# Substitutions in a minibinder against a bacterial SAM-dependent methyltransferase

The target was a bacterial SAM-dependent methyltransferase, or possibly one domain of it.

Target sequence: MLTVLAAALPGGRILELGTGVGEGTAWLLSGMDGASRLVTVELDEALQKVAREQLGSDARVTFVAGDGGAWLENYDGQPFDLVFADTWPGKFTHLERALDLVAAGGTYLIDDLAPQPGWPEDHRSSVEHLLTRLEEREDFRSVRMAWASGLLMAVRSARP

Starting minibinder, 63 residues: LPREAAFQAEKARLKRNYGPDATIRERIRAVMEASVLVQREFGQLSQAQRHALYLELVLNATA

Predicted complex (target, then binder):
């Protein structure tokens, strides 16, 4: 999915919240054209170092080491055509800020919405709260997909 | 053990195909291929366990 969404955005601006070890980053890069740009944010510098060692020579990606919530609060640049939230900041915390960074006609994407073994006890209620807050946003249209981990995709209206 | 054999075969294949001189396009491919194998053969394991297997494949391939 990530590769196809990136391929649909010629010269697109993409935000990934949660680099991890660079799996999602690689799928995004594989779909991006030469004018596309990716910003990927990761709190755990040891995990992101792995991603930077494998992928850091790609001029299209910028790695940001830091707290995703703080990054979201302090970012004052241009909006993104795709926001992929793969961590708690931008999904279960700072949702409104992440949604505000989605350009008109842009996409907000999250996964890991289905219950799985080992999840914190509050995960289901966090998902329910997320869905309620997203439904309150009249400028988004969303679909929930019942795939293995559970996906949500929301498109921001091109008109205010 | 068929999944362990599949893991070791992929580990060797990634090392043969990519190595320390892999181009950025080749490294992107290697990361994607390692992610696919770990999800296919070890999808039932915890995220931490899958993550460790993924790291073993990727770090070995480009070492």
């Amino acid at each position: 999915m990530l590769t196809v969404l990136a391929a649909a955005l010629p010269g697109g601006r993409i935000l990934e919240l949660g680099t991890g070890v660079g799996e999602g980053t690689a799928w995004l890069l594989s779909g991006m054209d030469g004018a596309s740009r990716l910003v990927t944010v990761e709190l755990d510098e040891a995990l992101q170092k792995v991603a930077r060692e494998q992928l850091g020579s790609d001029a299209r990606v910028t790695f940001v080491a830091g707290d995703g919530g703080a990054w979201l609060e302090n970012y004052d640049g241009q909006p993104f055509d795709l926001v992929f939230a793969d961590t708690w900041p931008g999904k279960f915390t700072h949702l409104e800020r992440a949604l505000d960074l989605v350009a008109a006609g842009g996409t907000y994407l999250i996964d890991d919405l289905a219950p799985q073994p080992g999840w914190p006890e509050d995960h289901r209620s966090s998902v329910e709260h997320l869905l309620t807050r997203l439904e309150e946003r009249e400028d988004f249209r969303s679909v929930r997909m019942a795939w293995a981990s559970g996906l949500l995709m929301a498109v921001r209206s091109a008109r205010p | 053990l068929p999944r362990e054999a599949a893991f070791q075969a992929e580990k060797a294949r990634l090392k043969r195909n990519y190595g320390p001189d892999a181009t950025i396009r080749e490294r992107i491919r290697a990361v994607m291929e390692a992610s696919v194998l770990v999800q296919r053969e070890f999808g039932q394991l915890s995220q931490a366990q899958r993550h460790a297997l993924y790291l073993e494949l990727v770090l070995n391939a480009t070492a």

All structures and effects on binding were computed, not measured.

## Candidate 1: R27W and T62S

The predicted affinity of the R27W/T62S variant, set against the starting design, came out far behind. Binder R27, on helix 2, had rested against target Q54 and hydrogen-bonded to its backbone and to target S57. Binder T62, on helix 3, had also hydrogen-bonded to Q54.

The variant could not be placed reliably on the target. A rigid indole probably could not reproduce arginine's reach and hydrogen bonding, although T62S may have contributed. The starting design remained the running best.

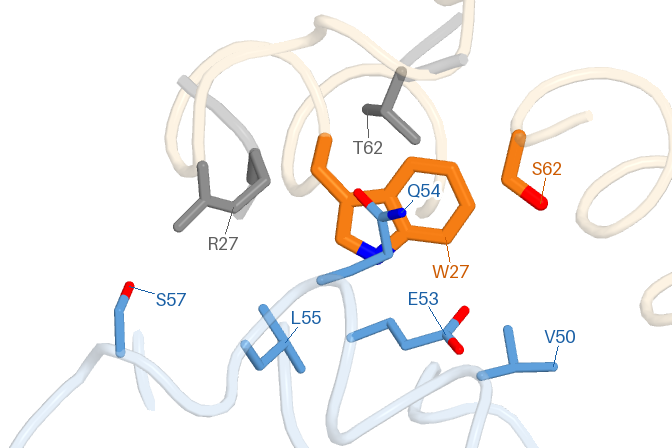
Binder R27W and T62S, with old side chains in gray, new ones in orange, and target V50, E53, Q54, L55 and S57 in blue. The close-ups each come from a single predicted structure, whose polar contacts are dashed; a bond that most other predictions lack is treated as absent in the text.

## Candidate 2: Y54K and V58G

The predicted consequence of Y54K with V58G was greatly weakened binding. On binder helix 3, Y54 had covered target V21 and E23, while V58 had leaned on target Q54.

No dependable bound structure emerged. Lysine might have paired with E23, but it offered less nonpolar bulk to V21, and glycine both removed a side chain and tends to destabilize helices. Either could have caused the loss, and neither was kept.

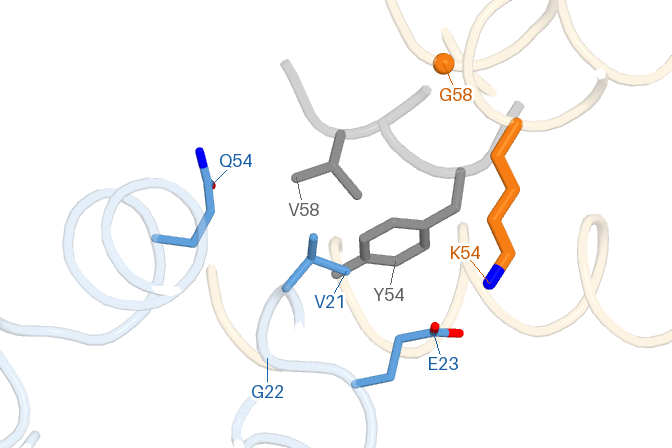
Binder Y54K and V58G, overlaid on the earlier design's pose, with target V21, G22, E23 and Q54.

## Candidate 3: M32N

Variant M32N, modelled against the target, showed essentially no change in affinity. Binder M32, on helix 2, had touched target A26, W27 and S30. Asparagine kept A26 and W27, gave up S30 and added a hydrogen bond to the W27 backbone. Nearby, binder S35 stopped packing against target E23.

The new polar bond plausibly offset the lost packing. The running best retained M32.

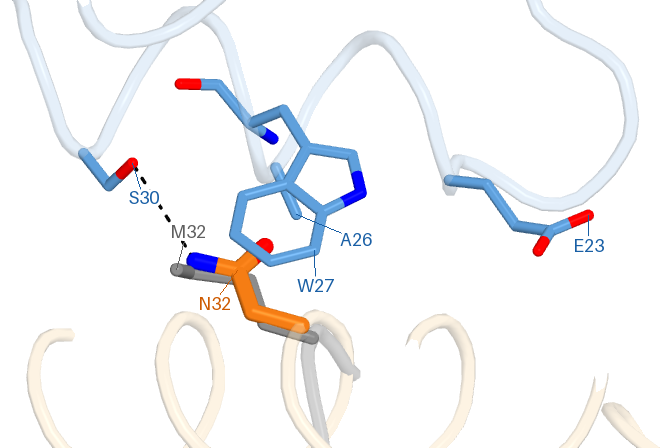
Binder M32N beside target E23, A26, W27 and S30.

## Candidate 4: I28V and V31L

In computed affinity, the I28V/V31L variant fell far behind the running best. Binder I28, on helix 2, had nestled among target A26, L29, S30 and L55, and binder V31, a turn along, had also met A26.

The variant's position on the target was uncertain. Valine may have underfilled this largely hydrophobic patch, or leucine may have crowded A26, but the paired substitutions could not separate these explanations. Both were dropped.

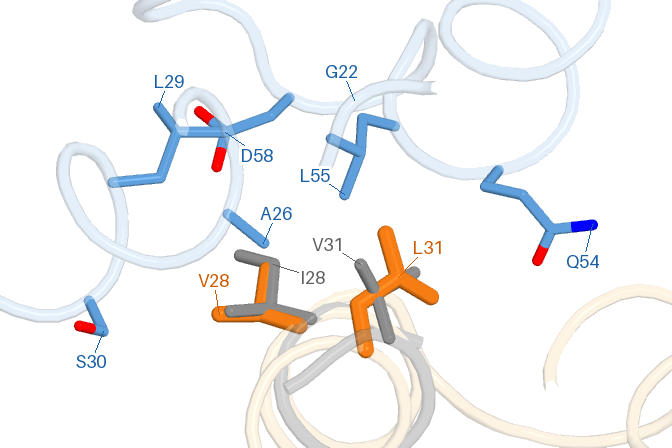
Binder I28V and V31L among target residues including A26, L29, S30 and L55.

## Candidate 5: S35R and H51L

S35R with H51L was predicted to weaken binding severely. Binder S35, on helix 2, had sat against target E23 and hydrogen-bonded to it. Binder H51, on helix 3, had contacted target V21.

There was no trustworthy complex to inspect. Arginine complemented E23 in charge but may have been too large for the space serine occupied, and the effect of leucine alone was unknown. The running best was unchanged.

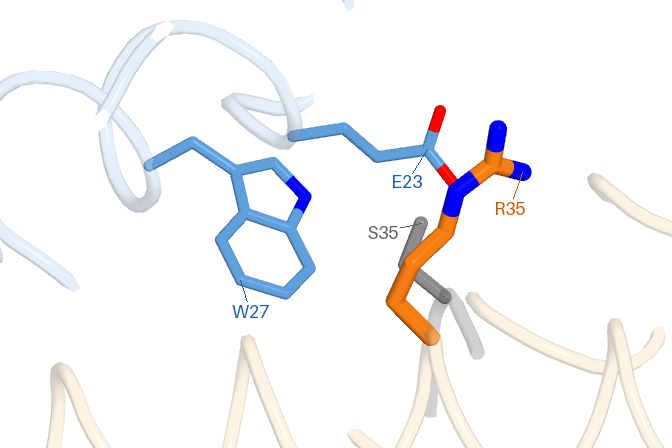
Binder S35R with target E23 and W27.

## Candidate 6: S35Y

Variant S35Y showed a large loss in predicted affinity. Replacing the small binder serine that had hydrogen-bonded to target E23 was enough, on its own, to leave the binding mode unresolved.

Tyrosine also carries a hydroxyl, but at the far end of a bulky ring. The result suggested that this position had little room, which also fitted the arginine variant. S35 stayed.

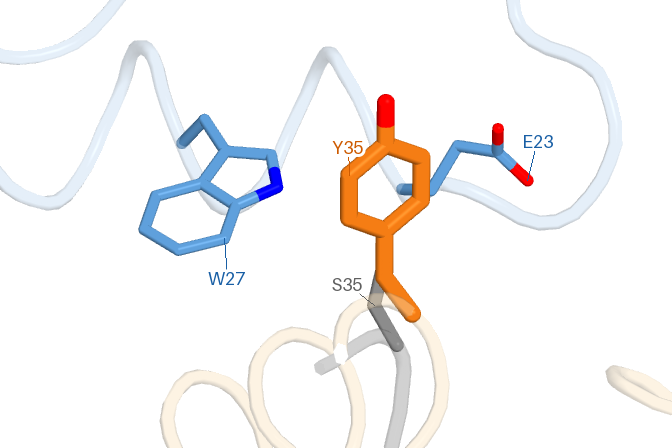
Binder S35Y with target E23 and W27.

## Candidate 7: I24Y and M32I

Set against the running best, the expected affinity of I24Y/M32I came out far lower. On binder helix 2, I24 had packed against target L55 and D58, and M32 against target A26, W27 and S30. The new contacts could not be assigned with confidence.

Tyrosine may have been too bulky at position 24. However, tolerance of asparagine at position 32 did not guarantee tolerance of β-branched isoleucine, so the cause remained open. Neither was carried forward.

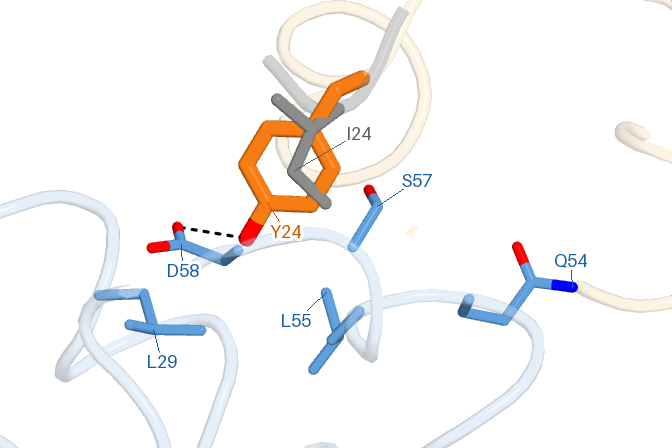
Binder I24Y near target L29, Q54, L55, S57 and D58.

## Candidate 8: Y54H

The predicted consequence of Y54H was greatly strengthened binding. On binder helix 3, histidine met the same target residues as tyrosine had, V21 and E23. Further along that helix, binder L59 gained contact with target V50.

The smaller ring may have let the helix settle more closely against the target, although the unchanged partners at position 54 did not themselves explain so large a gain. This variant became the running best.

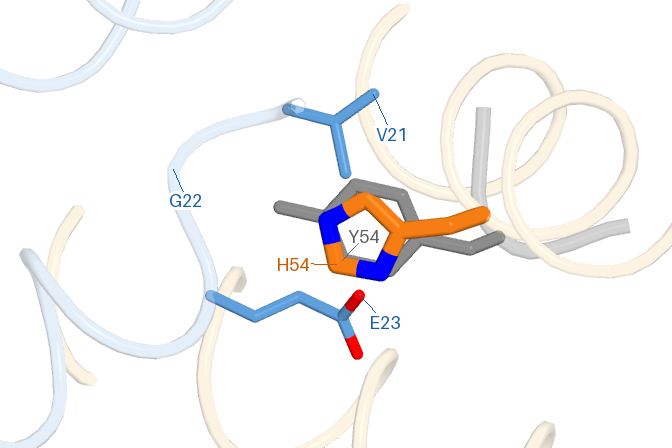
Binder Y54H beside target V21, G22 and E23.

## Candidate 9: L59R

Variant L59R, evaluated against the target, showed a loss in computed affinity. Binder position 59, on helix 3, exchanged its packing against target V50 for a salt bridge with target E53. Binder L55 also lost contact with target V21.

An exposed salt bridge competes with water, and here it apparently did not repay the lost hydrophobic contacts. The Y54H design remained the running best.

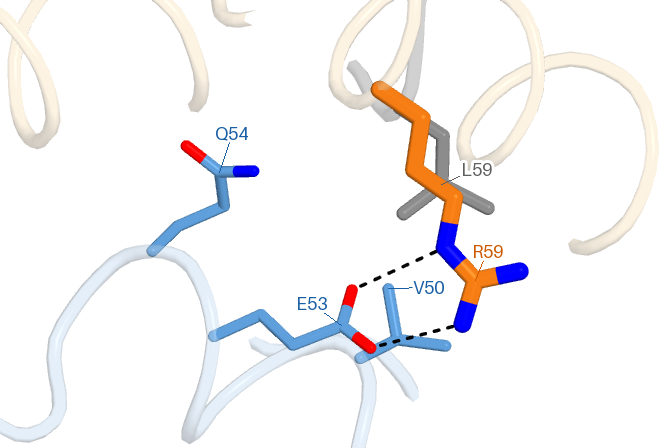
Binder L59R with target V50, E53 and Q54.

## Candidate 10: R3N

The predicted affinity of the R3N variant came out about even with the running best. Binder position 3 lay on helix 1, where neither arginine nor asparagine made a lasting contact with the target. That separation from the interface probably explained why removing a charge mattered so little. R3N was not kept.

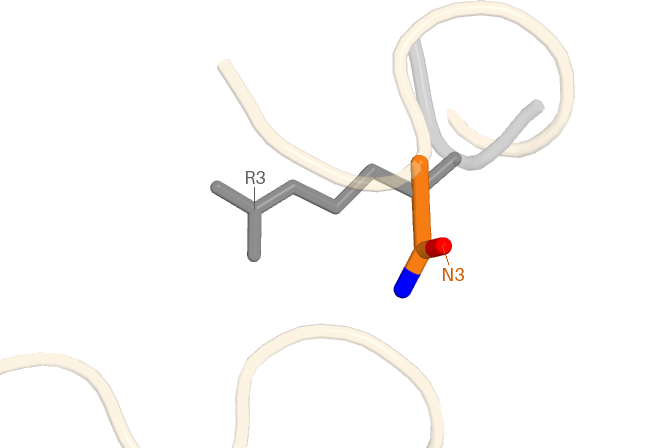
Binder R3N, with no target residue close enough to be drawn.

## Candidate 11: H54M and L59R

Together, H54M and L59R strengthened predicted binding. Binder M54 took over histidine's contacts with target V21 and E23. Binder R59 again traded target V50 for a salt bridge with E53, this time also lying near the like-charged target K49. Binder H51 gained contact with target L47, while binder L55 lost target V21.

Because L59R alone had been unfavorable in the same background, the comparison pointed to H54M, whose flexible, nonpolar chain may have fitted V21 better than a ring. Whether methionine needed R59 beside it was not tested. Both substitutions entered the running best.

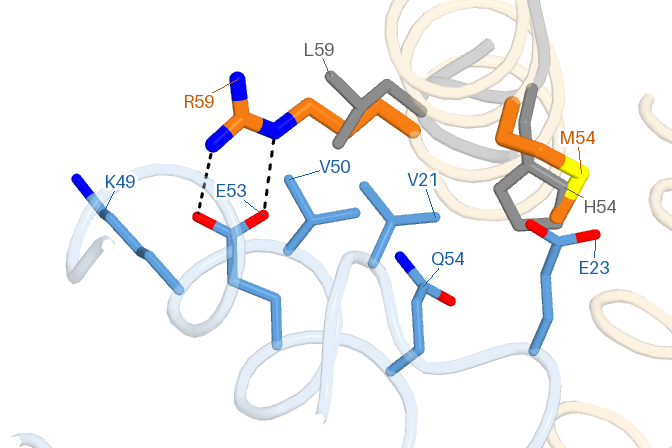
Binder H54M and L59R with target V21, E23, K49, V50, E53 and Q54.

## Candidate 12: I24L and R27Q

Variant I24L/R27Q showed a large drop in modelled affinity. At binder position 24, leucine kept target D58 but touched S57 in place of the hydrophobic target L55. Binder R27 had hydrogen-bonded to target Q54 and the E53 backbone in the running best, whereas glutamine kept only the packing against Q54.

Altered branching and a shorter, neutral side chain thus appeared to cost both nonpolar contact and hydrogen bonds, with unknown shares in the result. Both substitutions were discarded.

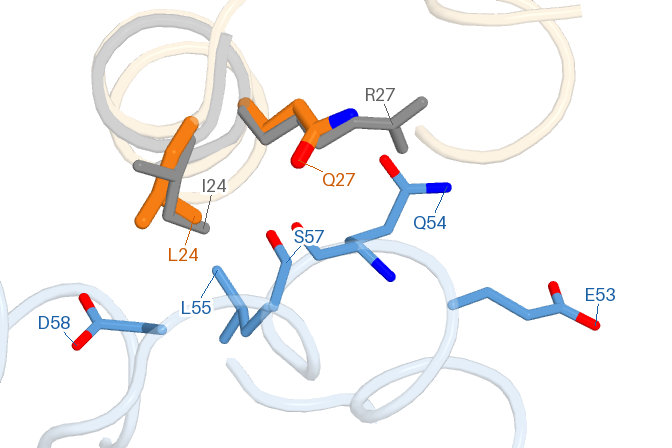
Binder I24L and R27Q near target E53, Q54, L55, S57 and D58.

## Candidate 13: R27Q and S35N

The computed affinity of R27Q/S35N trailed the running best by a wide margin. Binder R27 had engaged target E53 and Q54, while binder S35 had by then both packed against and hydrogen-bonded to target E23 and W27.

No convincing bound arrangement was found. Both replacements could form hydrogen bonds, so polarity alone was apparently insufficient: glutamine may have been too short, or asparagine too large. The running best stood.

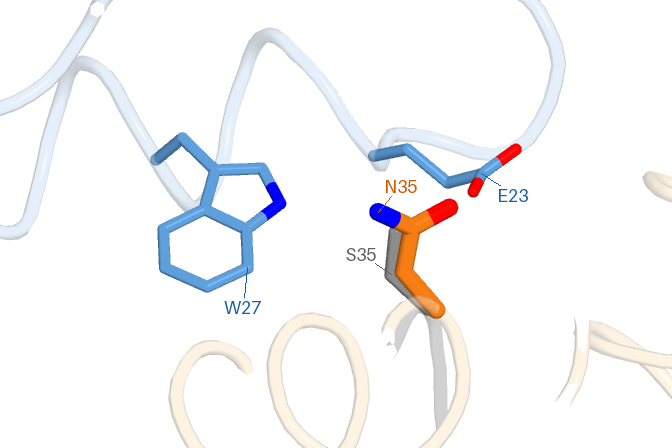
Binder S35N, overlaid on the earlier design's pose, with target E23 and W27.

## Candidate 14: V58M and T62N

The expected consequence of V58M with T62N was weakened binding. On binder helix 3, M58 kept valine's packing against target Q54, added a backbone hydrogen bond with it and reached target V50. Binder N62 preserved threonine's hydrogen bond to Q54 but not its packing, and binder L55 regained target V21.

However, binder R27 lost its hydrogen bond to Q54, and binder R59 lost both its salt bridge to target E53 and its proximity to target K49. The added packing seemingly came at the expense of more useful polar contacts. Neither substitution was retained.

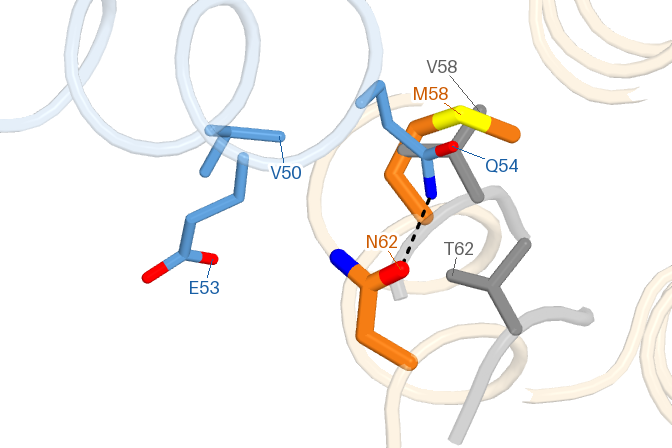
Binder V58M and T62N with target V50, E53 and Q54.

## Candidate 15: A30L and L55I

Variant A30L/L55I, modelled against the target, showed a gain in affinity. On binder helix 2, A30 had made no steady contact, and leucine only grazed target Q54. On helix 3, binder L55 had touched target V50, whereas isoleucine reached both V50 and V21. Meanwhile, binder R27 lost its bond to the target E53 backbone, and binder S35 lost its hydrogen bond to target E23 and its packing against target W27.

Bridging the two valines was a plausible source of the gain, but leucine's contribution at position 30 was not separated from it. Both substitutions joined the running best.

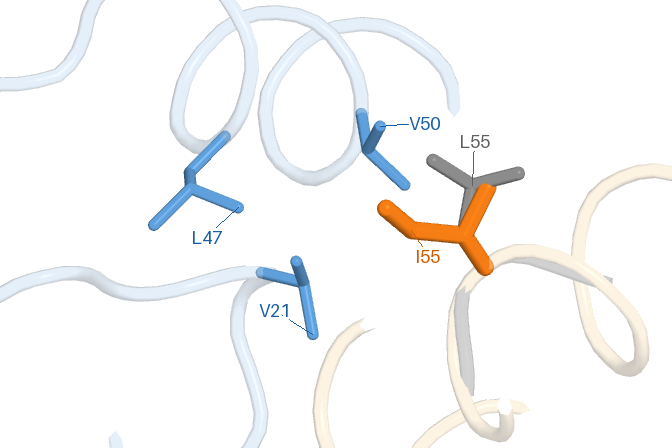
Binder L55I with target V21, L47 and V50.

## Candidate 16: R27I

The predicted affinity of the R27I variant came out far behind the running best. Binder R27 had still packed against and hydrogen-bonded to target Q54, and with isoleucine there the complex could not be modelled reliably.

A short, nonpolar side chain could not supply that bond. This single substitution supported the inference from the tryptophan and glutamine variants that arginine's reach and hydrogen-bond donors mattered. R27 was retained.

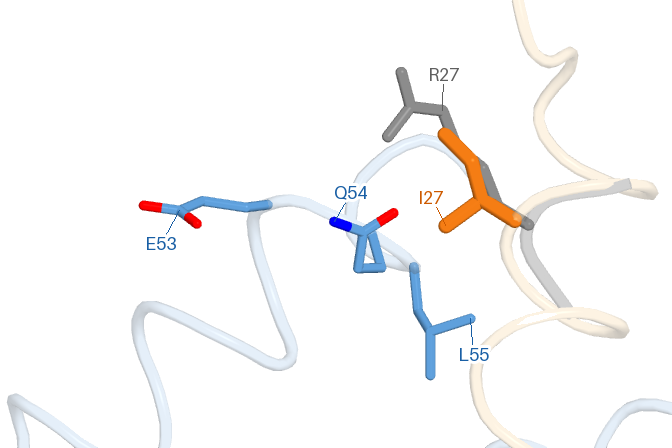
Binder R27I, overlaid on the earlier design's pose, with target E53, Q54 and L55.

## Overall best: A30L, Y54M, L55I and L59R

Candidate 15 was the overall best, with a confidently modelled interface and predicted binding far better than that of the starting design.

Final sequence: LPREAAFQAEKARLKRNYGPDATIRERIRLVMEASVLVQREFGQLSQAQRHALMIELVRNATA

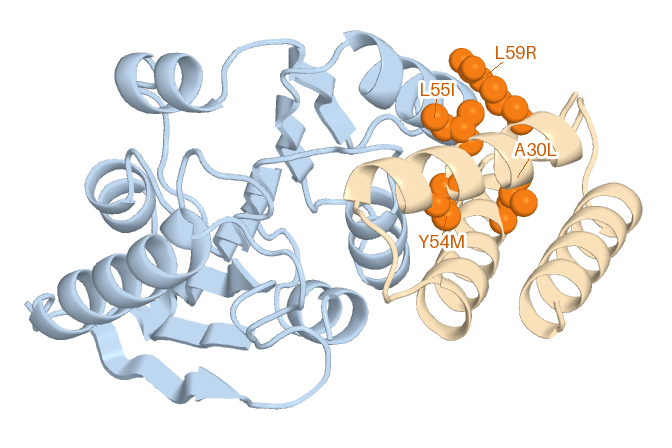
The whole final complex, with the target in pale blue, the binder in pale orange and side chains that differ from the start as orange spheres.

## What the predictions favored

On binder helix 2, the predictions favored I24, I28 and V31 against the nonpolar patch around target A26, L29 and L55, although these positions were changed only in paired substitutions. Binder position 32 accepted methionine or asparagine beside target W27, which the unvaried binder V36 also touched. The clearest preferences were arginine at binder position 27, bonding to target Q54, and a small serine at 35, next to target E23 and W27.

On binder helix 3, they favored methionine at 54 against target V21 and E23, with histidine next and tyrosine well behind. The best design also placed H51 and I55 against the patch formed by target V21, L47 and V50, and kept compact V58 and T62 at target Q54. Binder R59 paired with target E53, but was part of a gain only alongside M54.

The predictions argued against replacing binder R27, enlarging S35, combining lysine at 54 with glycine at 58, or adding bulk that disturbed the polar contacts at target E53 and Q54. A new salt bridge or extra packing was not enough when existing contacts were lost in exchange.